# Designing an antibody interface for a MoaD/ThiS protein

The target is a MoaD/ThiS family protein from Chloroflexota. The site considered here combines strand, helix and loop residues with the C-terminal tail.

Target sequence: MASGVAASGDEVCVMLVKVELLGDLGKSTEGGDKKVDIEVDEGITVGEVLERLGVTREQTWNAAMNGNLAYSTDIVTKDATLIVFPPIAGG

Starting antibody Fv: VH: EVQLVQSGAEVKKPGESLNISCKASGYIFTDGFMAWVRQLPGKGLEWMGIIWPSDSDTRYSPSFQGQVTISADKSISTAYLQWRSLKASDSAVYYCARGAGADSPDGLWGRGTLVTVSS VL: QSVLTQPPSVSGAPGQRVTISCAGSSSNPGAINLVYWYQQLPGTAPKLLIYGNNKRASGVPDRFSGSKSGTSASLAITGLQAEDEADYYCQSFDLTDTFAIVFGTGTKVTVL

The two are predicted to dock like this:
Amino acid sequence: MASGVAASGDEVCVMLVKVELLGDLGKSTEGGDKKVDIEVDEGITVGEVLERLGVTREQTWNAAMNGNLAYSTDIVTKDATLIVFPPIAGG
Amino acid sequence: EVQLVQSGAEVKKPGESLNISCKASGYIFTDGFMAWVRQLPGKGLEWMGIIWPSDSDTRYSPSFQGQVTISADKSISTAYLQWRSLKASDSAVYYCARGAGADSPDGLWGRGTLVTVSS
Amino acid sequence: QSVLTQPPSVSGAPGQRVTISCAGSSSNPGAINLVYWYQQLPGTAPKLLIYGNNKRASGVPDRFSGSKSGTSASLAITGLQAEDEADYYCQSFDLTDTFAIVFGTGTKVTVL
Repeated sequence: MASGVAASGDEVCVMLVKVELLGDLGKSTEGGDKKVDIEVDEGITVGEVLERLGVTREQTWNAAMNGNLAYSTDIVTKDATLIVFPPIAGG
Repeated sequence: EVQLVQSGAEVKKPGESLNISCKASGYIFTDGFMAWVRQLPGKGLEWMGIIWPSDSDTRYSPSFQGQVTISADKSISTAYLQWRSLKASDSAVYYCARGAGADSPDGLWGRGTLVTVSS
Repeated sequence: QSVLTQPPSVSGAPGQRVTISCAGSSSNPGAINLVYWYQQLPGTAPKLLIYGNNKRASGVPDRFSGSKSGTSASLAITGLQAEDEADYYCQSFDLTDTFAIVFGTGTKVTVL
């Protein structure tokens, strides 16, 4: 009883991430949705968010987080907006 | 070889419609995007919009939203730029440009379509 | 409304180095993300020189180099030659609301 007060899941931060998938990337999601809101734990990477949405490492993509270019290993910030798009030039 | 072949020069009057085209060859048309770029006489390059031909996902510059329609026909590897009602201020050169998989200075841009709108 | 500002013109004698800056605006300083450079010779379509900030397109001489620092990018032309006289444009993306392509204002290079 006393341990549940101090060690409760209140310290696990769940955050909402808004994702927009451009071009054919939207076909990877459940139902083919291009705009998806996803709840994730703090510390998740951009790549991990996309993998949960069905966009795999074998697919080629670029991402912007809150308007700035982001990489697969970048940590997703609280209340982030991700725009994910297919390669534009130069492979 | 990679080519983007644009339709020929146009001389039009204000209020007329226009559809200009950009036919791609030498690469897989559905790999990547096609952009349309305007260049007013003596001026710089202005992005008008972009389409991913694979699913016709289309994005417009705010300055051109509602002013033109961008589309693509995958079966003939062709992108289009359309006006319902031309204005004299639409007189310009219009380029198509591809964005996917290309690192060559050649074949990324069409040669341009000169559009002249005058009464 | 993203704007990439370039100097209207730069000039140099043959063999000299010129640089062309490309800067994001104060209202959108993050517009410099992934930078491309194009050369437009008089009366012709633009052609790719630099992609991915600093990678030369196939066949582009190594006297052309691109770089990016913070909210600005730069194209350098060393060993300036008469054939380099052209208009040069940077291009990047504005990804703050939706996907957008942004061109720089353009720079005329004159070879003296």

All structures and effects on binding described here come from computation, not experiment. Antibody residues carry H: (heavy chain) or L: (light chain) and are numbered sequentially along each chain, while target residues have no prefix. Each mutant is made from and compared with the current lead, initially the starting design.

## The heavy-chain loops and their light-chain neighbours

Problem: The starting design has no reliable docking position. What does H:p.Ser54Asn + H:p.Gly101Tyr, in CDR-H2 and CDR-H3, do?

Solution: It is predicted to be about neutral and is not kept. Docking remains uncertain, leaving no contacts to interpret.

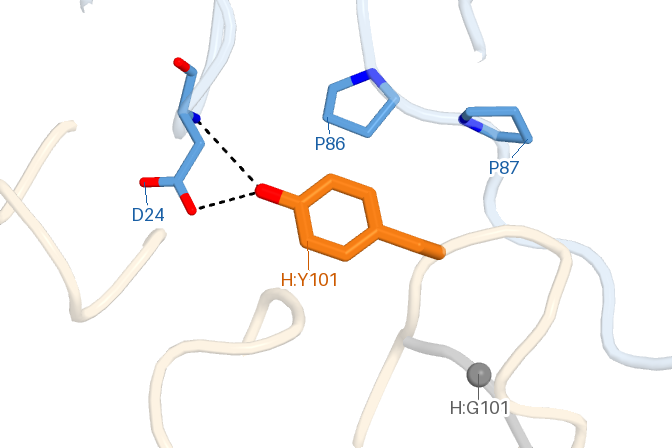
H:p.Gly101Tyr near Asp24, Pro86 and Pro87, with the old binder laid onto the new pose (old side chain gray, new orange, target residues blue). Here and below, any dashes link polar atoms that lie close in one sampled model; the text goes by what most predictions agree on, which may be fewer bonds.

Problem: With no contacts yet established, how does H:p.Trp52Phe + H:p.Ala97Arg, in the same loops, fare?

Solution: It scores above the start and becomes the current lead. H:Phe52 rests against Leu22, Gly23 and Pro86, while H:Arg97 grazes Ile88 and Ala89. The smaller ring may fit that nonpolar patch better, though either mutation could be responsible.

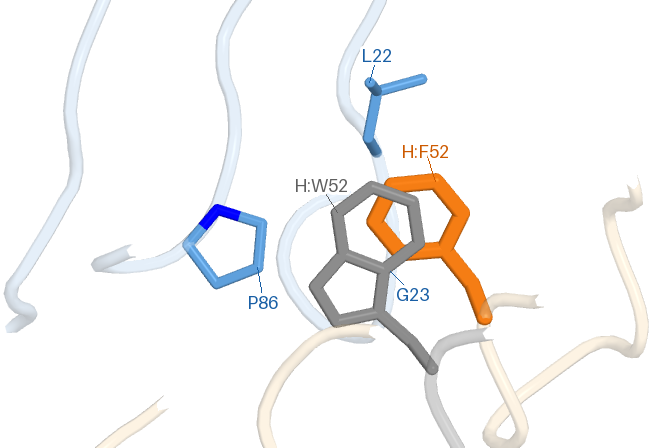
H:p.Trp52Phe beside Leu22, Gly23 and Pro86.

Problem: H:Leu108 in CDR-H3 lies against Ala89, and L:Leu34 in CDR-L1 against Leu69. What follows from H:p.Leu108Val + L:p.Leu34Asn?

Solution: The mutant scores far below the current lead and no longer docks convincingly. Shortening one leucine and making the other polar probably removes useful hydrophobic packing.

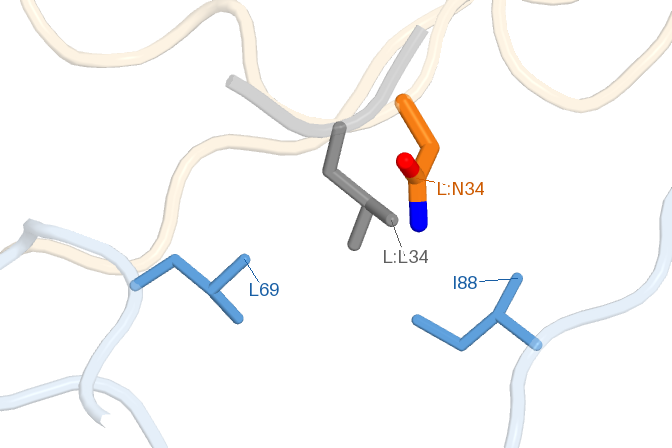
L:p.Leu34Asn with Leu69 and Ile88.

Problem: In CDR-H3, H:Ala100 brushes Pro87 and Ile88, and H:Gly101 brushes Pro87. L:Phe93 in CDR-L3 presses on Ile88. What is the effect of H:p.Ala100Phe + H:p.Gly101Leu + L:p.Phe93Met?

Solution: It is predicted to be deleterious, and its placement is uncertain. Crowding in CDR-H3 or loss of the ring against Ile88 could be the cause.

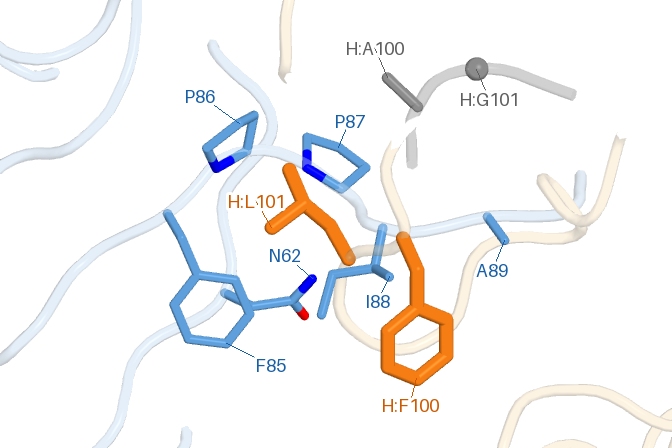
H:p.Ala100Phe + H:p.Gly101Leu laid onto the earlier pose, near Asn62 and Phe85 through Ala89.

## Around the target's tail

Problem: H:Ala102 in CDR-H3 shares a backbone hydrogen bond with Gly90, L:Gly30 in CDR-L1 skims Asn68, and L:Ile101 in CDR-L3 has no consistent contact. How does H:p.Ala102Asp + L:p.Gly30Val + L:p.Ile101Val compare?

Solution: The modelled interface improves greatly, making this the current lead. The pose shifts: L:Val30 meets Asn68 and Leu69, L:Val101 meets Gly91, and H:Asp102 only grazes Pro87. Gly91 also gains packing from H:Phe33 and H:Ala35 and a hydrogen bond to its backbone from H:Trp47.

H:Asp57 escapes the like charge of Glu20, while L:Leu34 leaves Leu69 and L:Tyr51 leaves Gly90. Enclosing the tail's tip plausibly outweighs the lost packing, but no single mutation can be credited.

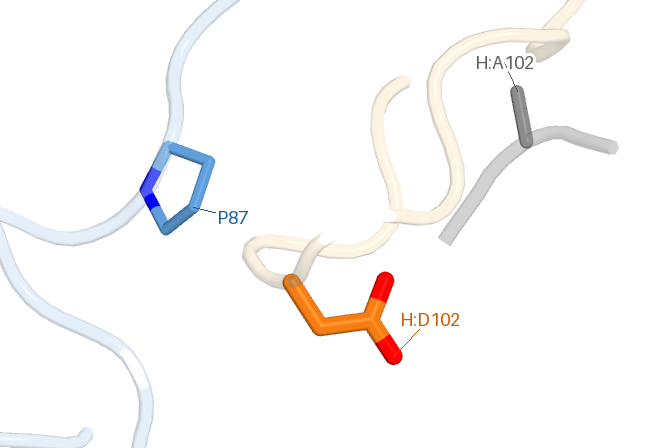
H:p.Ala102Asp near Pro87, with the old binder laid onto the new pose.

Problem: H:Arg97 now hydrogen-bonds to the Ala89 backbone and lies against Gly90, while H:Asp103 just reaches Thr60 and Pro87. What does H:p.Arg97Ala + H:p.Asp103Gly do?

Solution: This mutant is far inferior by the score. H:Ala97 merely brushes Gly90, and H:Phe33 loses Gly91. H:Gly103 keeps the same faint contacts, so losing arginine's grip seems the likelier cause.

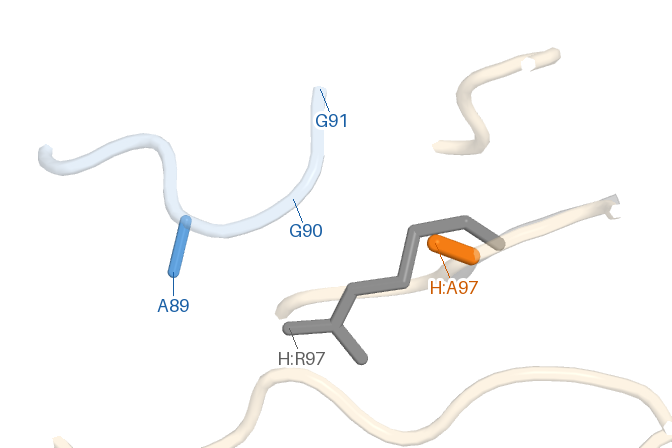
H:p.Arg97Ala beside Ala89, Gly90 and Gly91.

Problem: H:Phe33 in CDR-H1 contacts Ile88 and Gly91, and L:Thr96 in CDR-L3 skims Gly67. Where does H:p.Phe33Tyr + L:p.Thr96Ile rank?

Solution: It is predicted to be beneficial and becomes the current lead. H:Tyr33 keeps Ile88 and trades Gly91 packing for a hydrogen bond to the Ala89 backbone, while L:Ile96 settles onto Gly67. Both the added hydroxyl and the larger nonpolar surface may help.

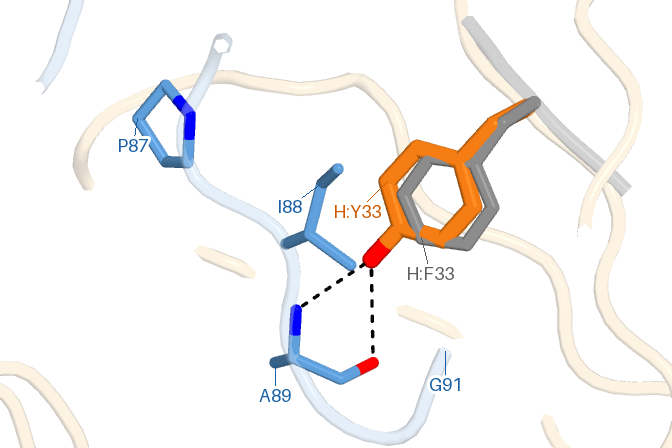
H:p.Phe33Tyr with Pro87, Ile88, Ala89 and Gly91.

## The CDR-H2 patch

Problem: H:Asp57 sits against Gly23 and Lys34, hydrogen-bonding to the former's backbone and forming a salt bridge with the latter. H:Arg59 pairs with Glu20 and rests on Leu22. What happens with H:p.Asp57Trp + H:p.Arg59Lys?

Solution: The modelled interface deteriorates sharply. H:Trp57 covers Leu22, Gly23 and Lys34 without the polar bonds, H:Lys59 disengages, and H:Phe52 loses Leu22. Extra bulk apparently cannot replace well-placed charge pairs.

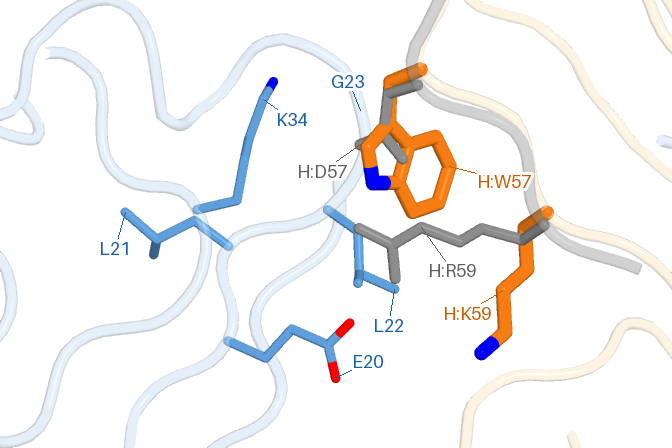
H:p.Asp57Trp + H:p.Arg59Lys near Glu20, Leu22, Gly23 and Lys34.

Problem: H:Phe52 touches Leu22, Gly23 and Pro86, and L:Val101 touches Gly91. How does the double reversion H:p.Phe52Trp + L:p.Val101Ile fare?

Solution: It scores far below the current lead. Both larger residues keep those partners and add Ile88, but packing of H:Asp55 on Lys27 and H:Asp57 on Gly23 disappears. The added volume may displace neighbouring contacts.

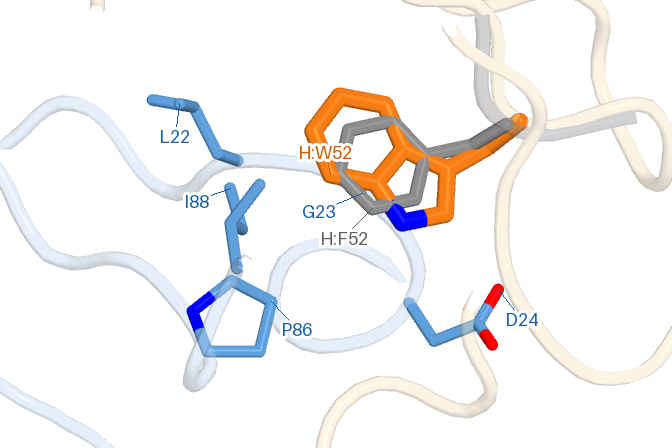
H:p.Phe52Trp among Leu22, Gly23, Asp24, Pro86 and Ile88.

Problem: Near H:Phe52 and its nonpolar patch, H:Asp55 leans on Lys27 and forms a salt bridge with Lys34. H:Gly101 grazes Pro86 and Pro87. What comes of H:p.Phe52Gln + H:p.Asp55Leu + H:p.Gly101Val?

Solution: The combination is predicted to be strongly deleterious, with no dependable pose. A likely reason is mismatched chemistry: a polar amide is offered to nonpolar residues, and leucine to lysines.

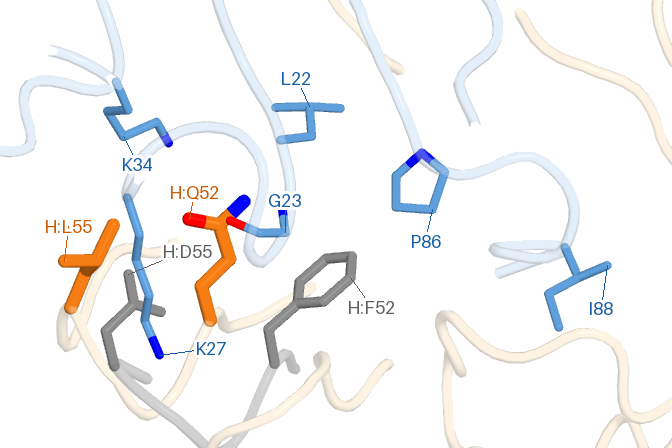
H:p.Phe52Gln + H:p.Asp55Leu with Leu22, Gly23, Lys27, Lys34 and Pro86.

## The tail and the adjoining strands

Problem: H:Tyr33 engages Ile88 and the Ala89 backbone, and L:Leu34 now nestles among Asn62, Leu69 and Phe85. What does H:p.Tyr33Phe + L:p.Leu34Phe change?

Solution: By the score, it is much inferior. H:Phe33 contacts Ile88 and Gly91 without the hydrogen bond, and L:Phe34 retains only Leu69. Elsewhere, H:Asp55 approaches the like-charged Asp24, and contacts with Lys27, Ile88 and Gly90 are lost. New hydrogen bonds from H:Ala100 to Ala89 and L:Thr98 to Glu20 apparently do not compensate.

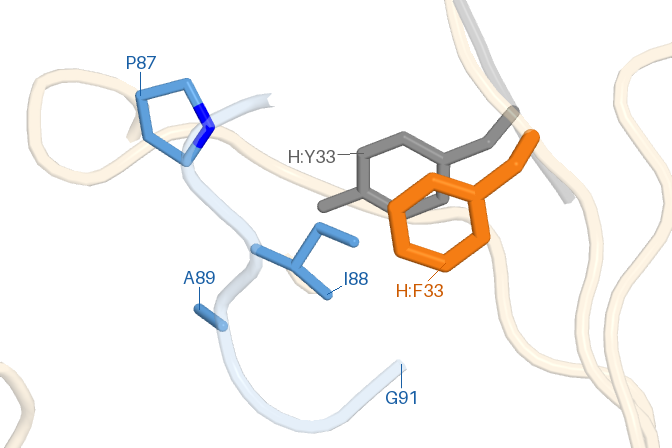
H:p.Tyr33Phe beside Pro87, Ile88, Ala89 and Gly91.

Problem: H:Ser54 hydrogen-bonds to Asp24 and Lys27, L:Phe93 lies against Phe85 and Ile88, and L:Val101 meets Gly91. How does H:p.Ser54Asn + L:p.Phe93Trp + L:p.Val101Ala compare?

Solution: The modelled interface deteriorates greatly. H:Asn54 keeps only Asp24, L:Trp93 exchanges Phe85 for Gly90 and Gly91, and L:Ala101 scarcely reaches Gly91. H:Tyr33 and H:Arg97 gain bonds to the Gly90 backbone, but H:Ala35, H:Ile50 and L:Leu34 lose packing, and H:Asp55 nears Asp24. Redistributing bulk probably disturbs the tail's fit.

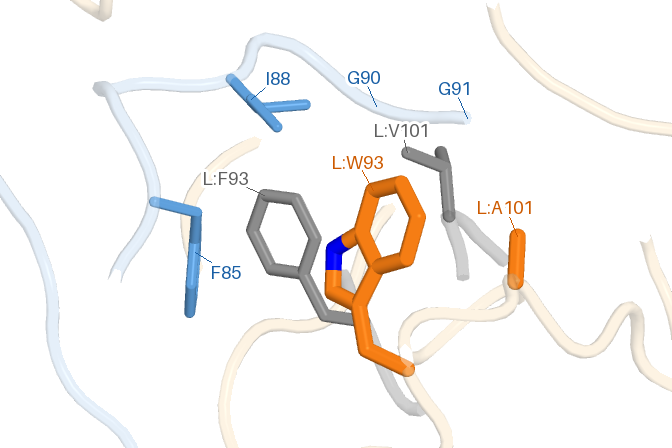
L:p.Phe93Trp + L:p.Val101Ala around Phe85, Ile88, Gly90 and Gly91.

Problem: H:Asp102 lightly touches Pro87, and H:Asp103 brushes Thr60 and Pro87. What is predicted for H:p.Asp102Phe + H:p.Asp103Gly?

Solution: It scores below the current lead. H:Phe102 grazes Thr60 and Pro87, and H:Gly103 only Thr60. These marginal contacts do not explain the decline.

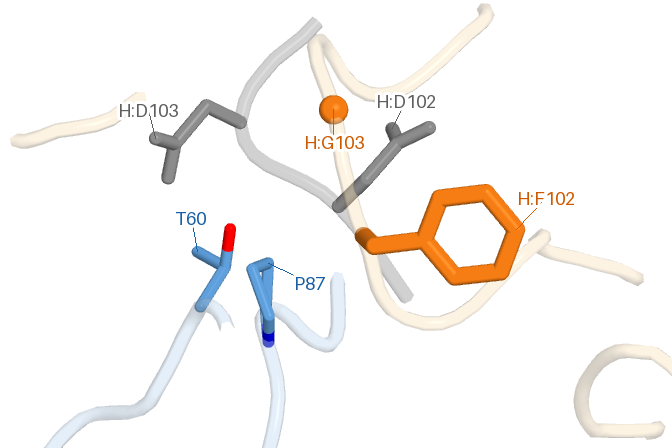
H:p.Asp102Phe + H:p.Asp103Gly near Thr60 and Pro87.

Problem: H:Arg97 holds the Ala89 backbone and Gly90, while H:Asp102 skims Pro87. What results from H:p.Arg97Lys + H:p.Asp102Gly?

Solution: The pair is predicted to be highly deleterious. H:Lys97 preserves arginine's contacts and adds packing on Ala89, and H:Gly102 still skims Pro87. The contacts offer no explanation, though arginine's shape or glycine's flexibility might matter.

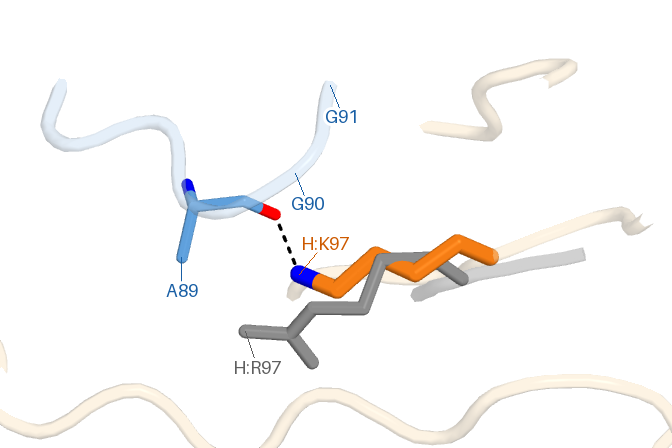
H:p.Arg97Lys with Ala89, Gly90 and Gly91.

## The rim and the centre

Problem: H:Thr30 in CDR-H1 grazes Asp24, H:Asp57 engages Gly23 and Lys34, and L:Pro29 in CDR-L1 has no stable partner. How does H:p.Thr30Lys + H:p.Asp57Glu + L:p.Pro29Trp fare?

Solution: It scores far below the current lead. Neither H:Lys30 nor L:Trp29 makes lasting contact. H:Glu57 keeps the polar bonds but stops packing against Gly23, while H:Phe52 loses Leu22 and Pro86, and H:Asp55 loses Lys27. The longer acid may push CDR-H2 outward.

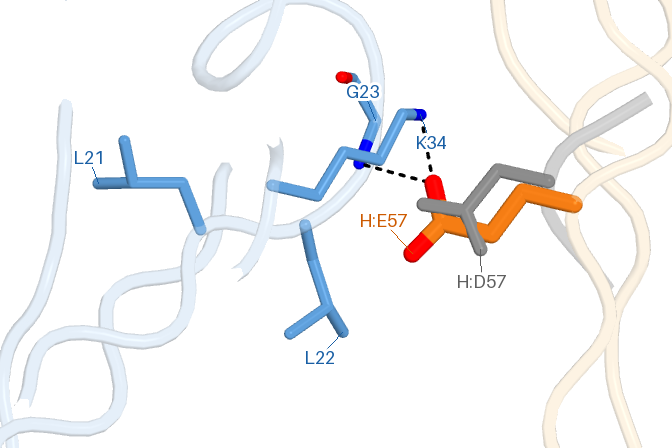
H:p.Asp57Glu beside Leu21, Leu22, Gly23 and Lys34.

Problem: H:Tyr33 and CDR-H2's H:Ile50 both rest on Ile88, and the tyrosine also bonds to Ala89. What does H:p.Tyr33Leu + H:p.Ile50Val do?

Solution: The modelled interface deteriorates severely. H:Leu33 only packs against Ala89, and H:Val50 loses touch. H:Arg97 moves its hydrogen bond to Gly90, H:Ser54 releases Lys27, and H:Asp55 nears Asp24. The smaller side chains probably leave Ile88 poorly enclosed.

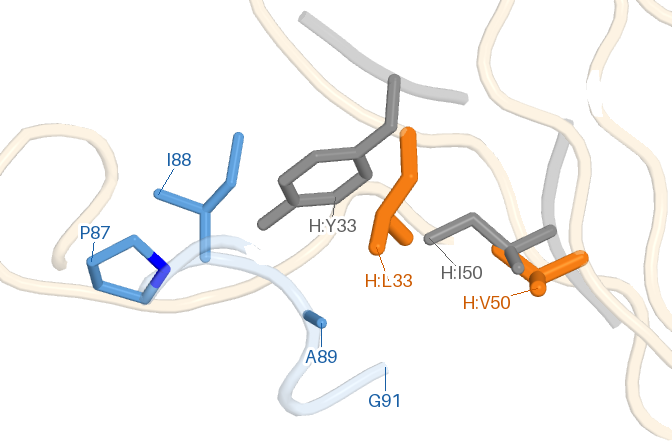
H:p.Tyr33Leu + H:p.Ile50Val near Pro87, Ile88, Ala89 and Gly91.

Problem: L:Tyr36 in CDR-L1 lies against Ile88 and Ala89, and L:Thr98 in CDR-L3 brushes Ile83. Where does L:p.Tyr36Lys + L:p.Thr98Ala rank?

Solution: It is far inferior by the score and cannot be placed reliably. Replacing a ring with a charge beside the nonpolar tail is the likelier cause.

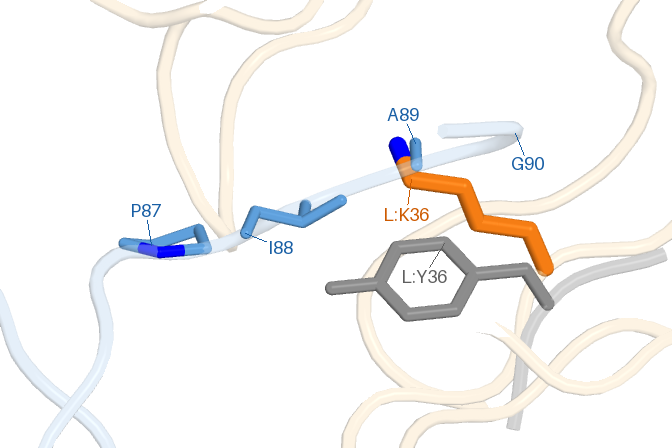
L:p.Tyr36Lys laid onto the earlier pose, beside Pro87 through Gly90.

## The whole interface

The best design carries H:p.Phe33Tyr + H:p.Trp52Phe + H:p.Ala97Arg + H:p.Ala102Asp + L:p.Gly30Val + L:p.Thr96Ile + L:p.Ile101Val. It scores far above the start, and its interface is predicted with confidence.

Final sequence: VH: EVQLVQSGAEVKKPGESLNISCKASGYIFTDGYMAWVRQLPGKGLEWMGIIFPSDSDTRYSPSFQGQVTISADKSISTAYLQWRSLKASDSAVYYCRRGAGDDSPDGLWGRGTLVTVSS VL: QSVLTQPPSVSGAPGQRVTISCAGSSSNPVAINLVYWYQQLPGTAPKLLIYGNNKRASGVPDRFSGSKSGTSASLAITGLQAEDEADYYCQSFDLIDTFAVVFGTGTKVTVL

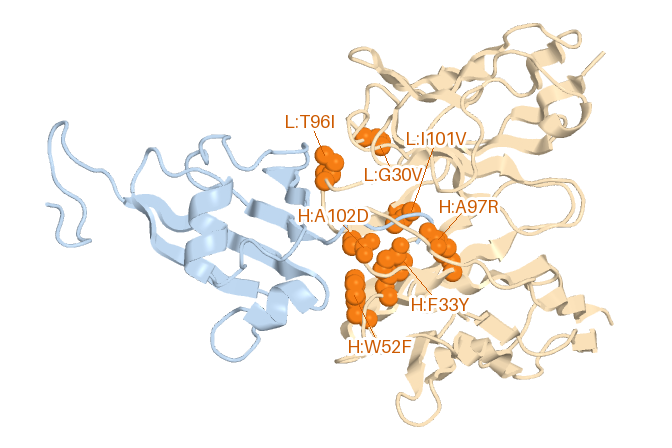
The final complex, with the target pale blue, the binder pale orange and side chains differing from the start as orange spheres.

The predictions favor a binder that encloses the target's tail. Aromatic and aliphatic side chains at H:Tyr33, H:Ile50, L:Tyr36, L:Phe93 and L:Phe99 surround Ile88. Ala89 through Gly91 offer mostly backbone, which suits the hydrogen-bonding side chains of H:Tyr33, H:Trp47, H:Arg97, L:Tyr38 and L:Gln91, with compact H:Ala35 and L:Val101 at the tip.

Beside the tail, they favor nonpolar L:Leu34, L:Leu95 and L:Ile96 across Ala64, Gly67, Leu69 and Phe85, and the modest ring of H:Phe52 on Leu22, Gly23 and Pro86. The charged edge is matched by H:Ser54 at Asp24 and Lys27, the short acids H:Asp55 and H:Asp57 at Lys34, and H:Arg59 at Glu20.

Because every mutant combines mutations, single-position preferences remain inferences. The predictions nevertheless argue against enlarging CDR-H2 residues, removing their salt bridges, bringing an acid close to Asp24, and shrinking or charging the side chains around Ile88.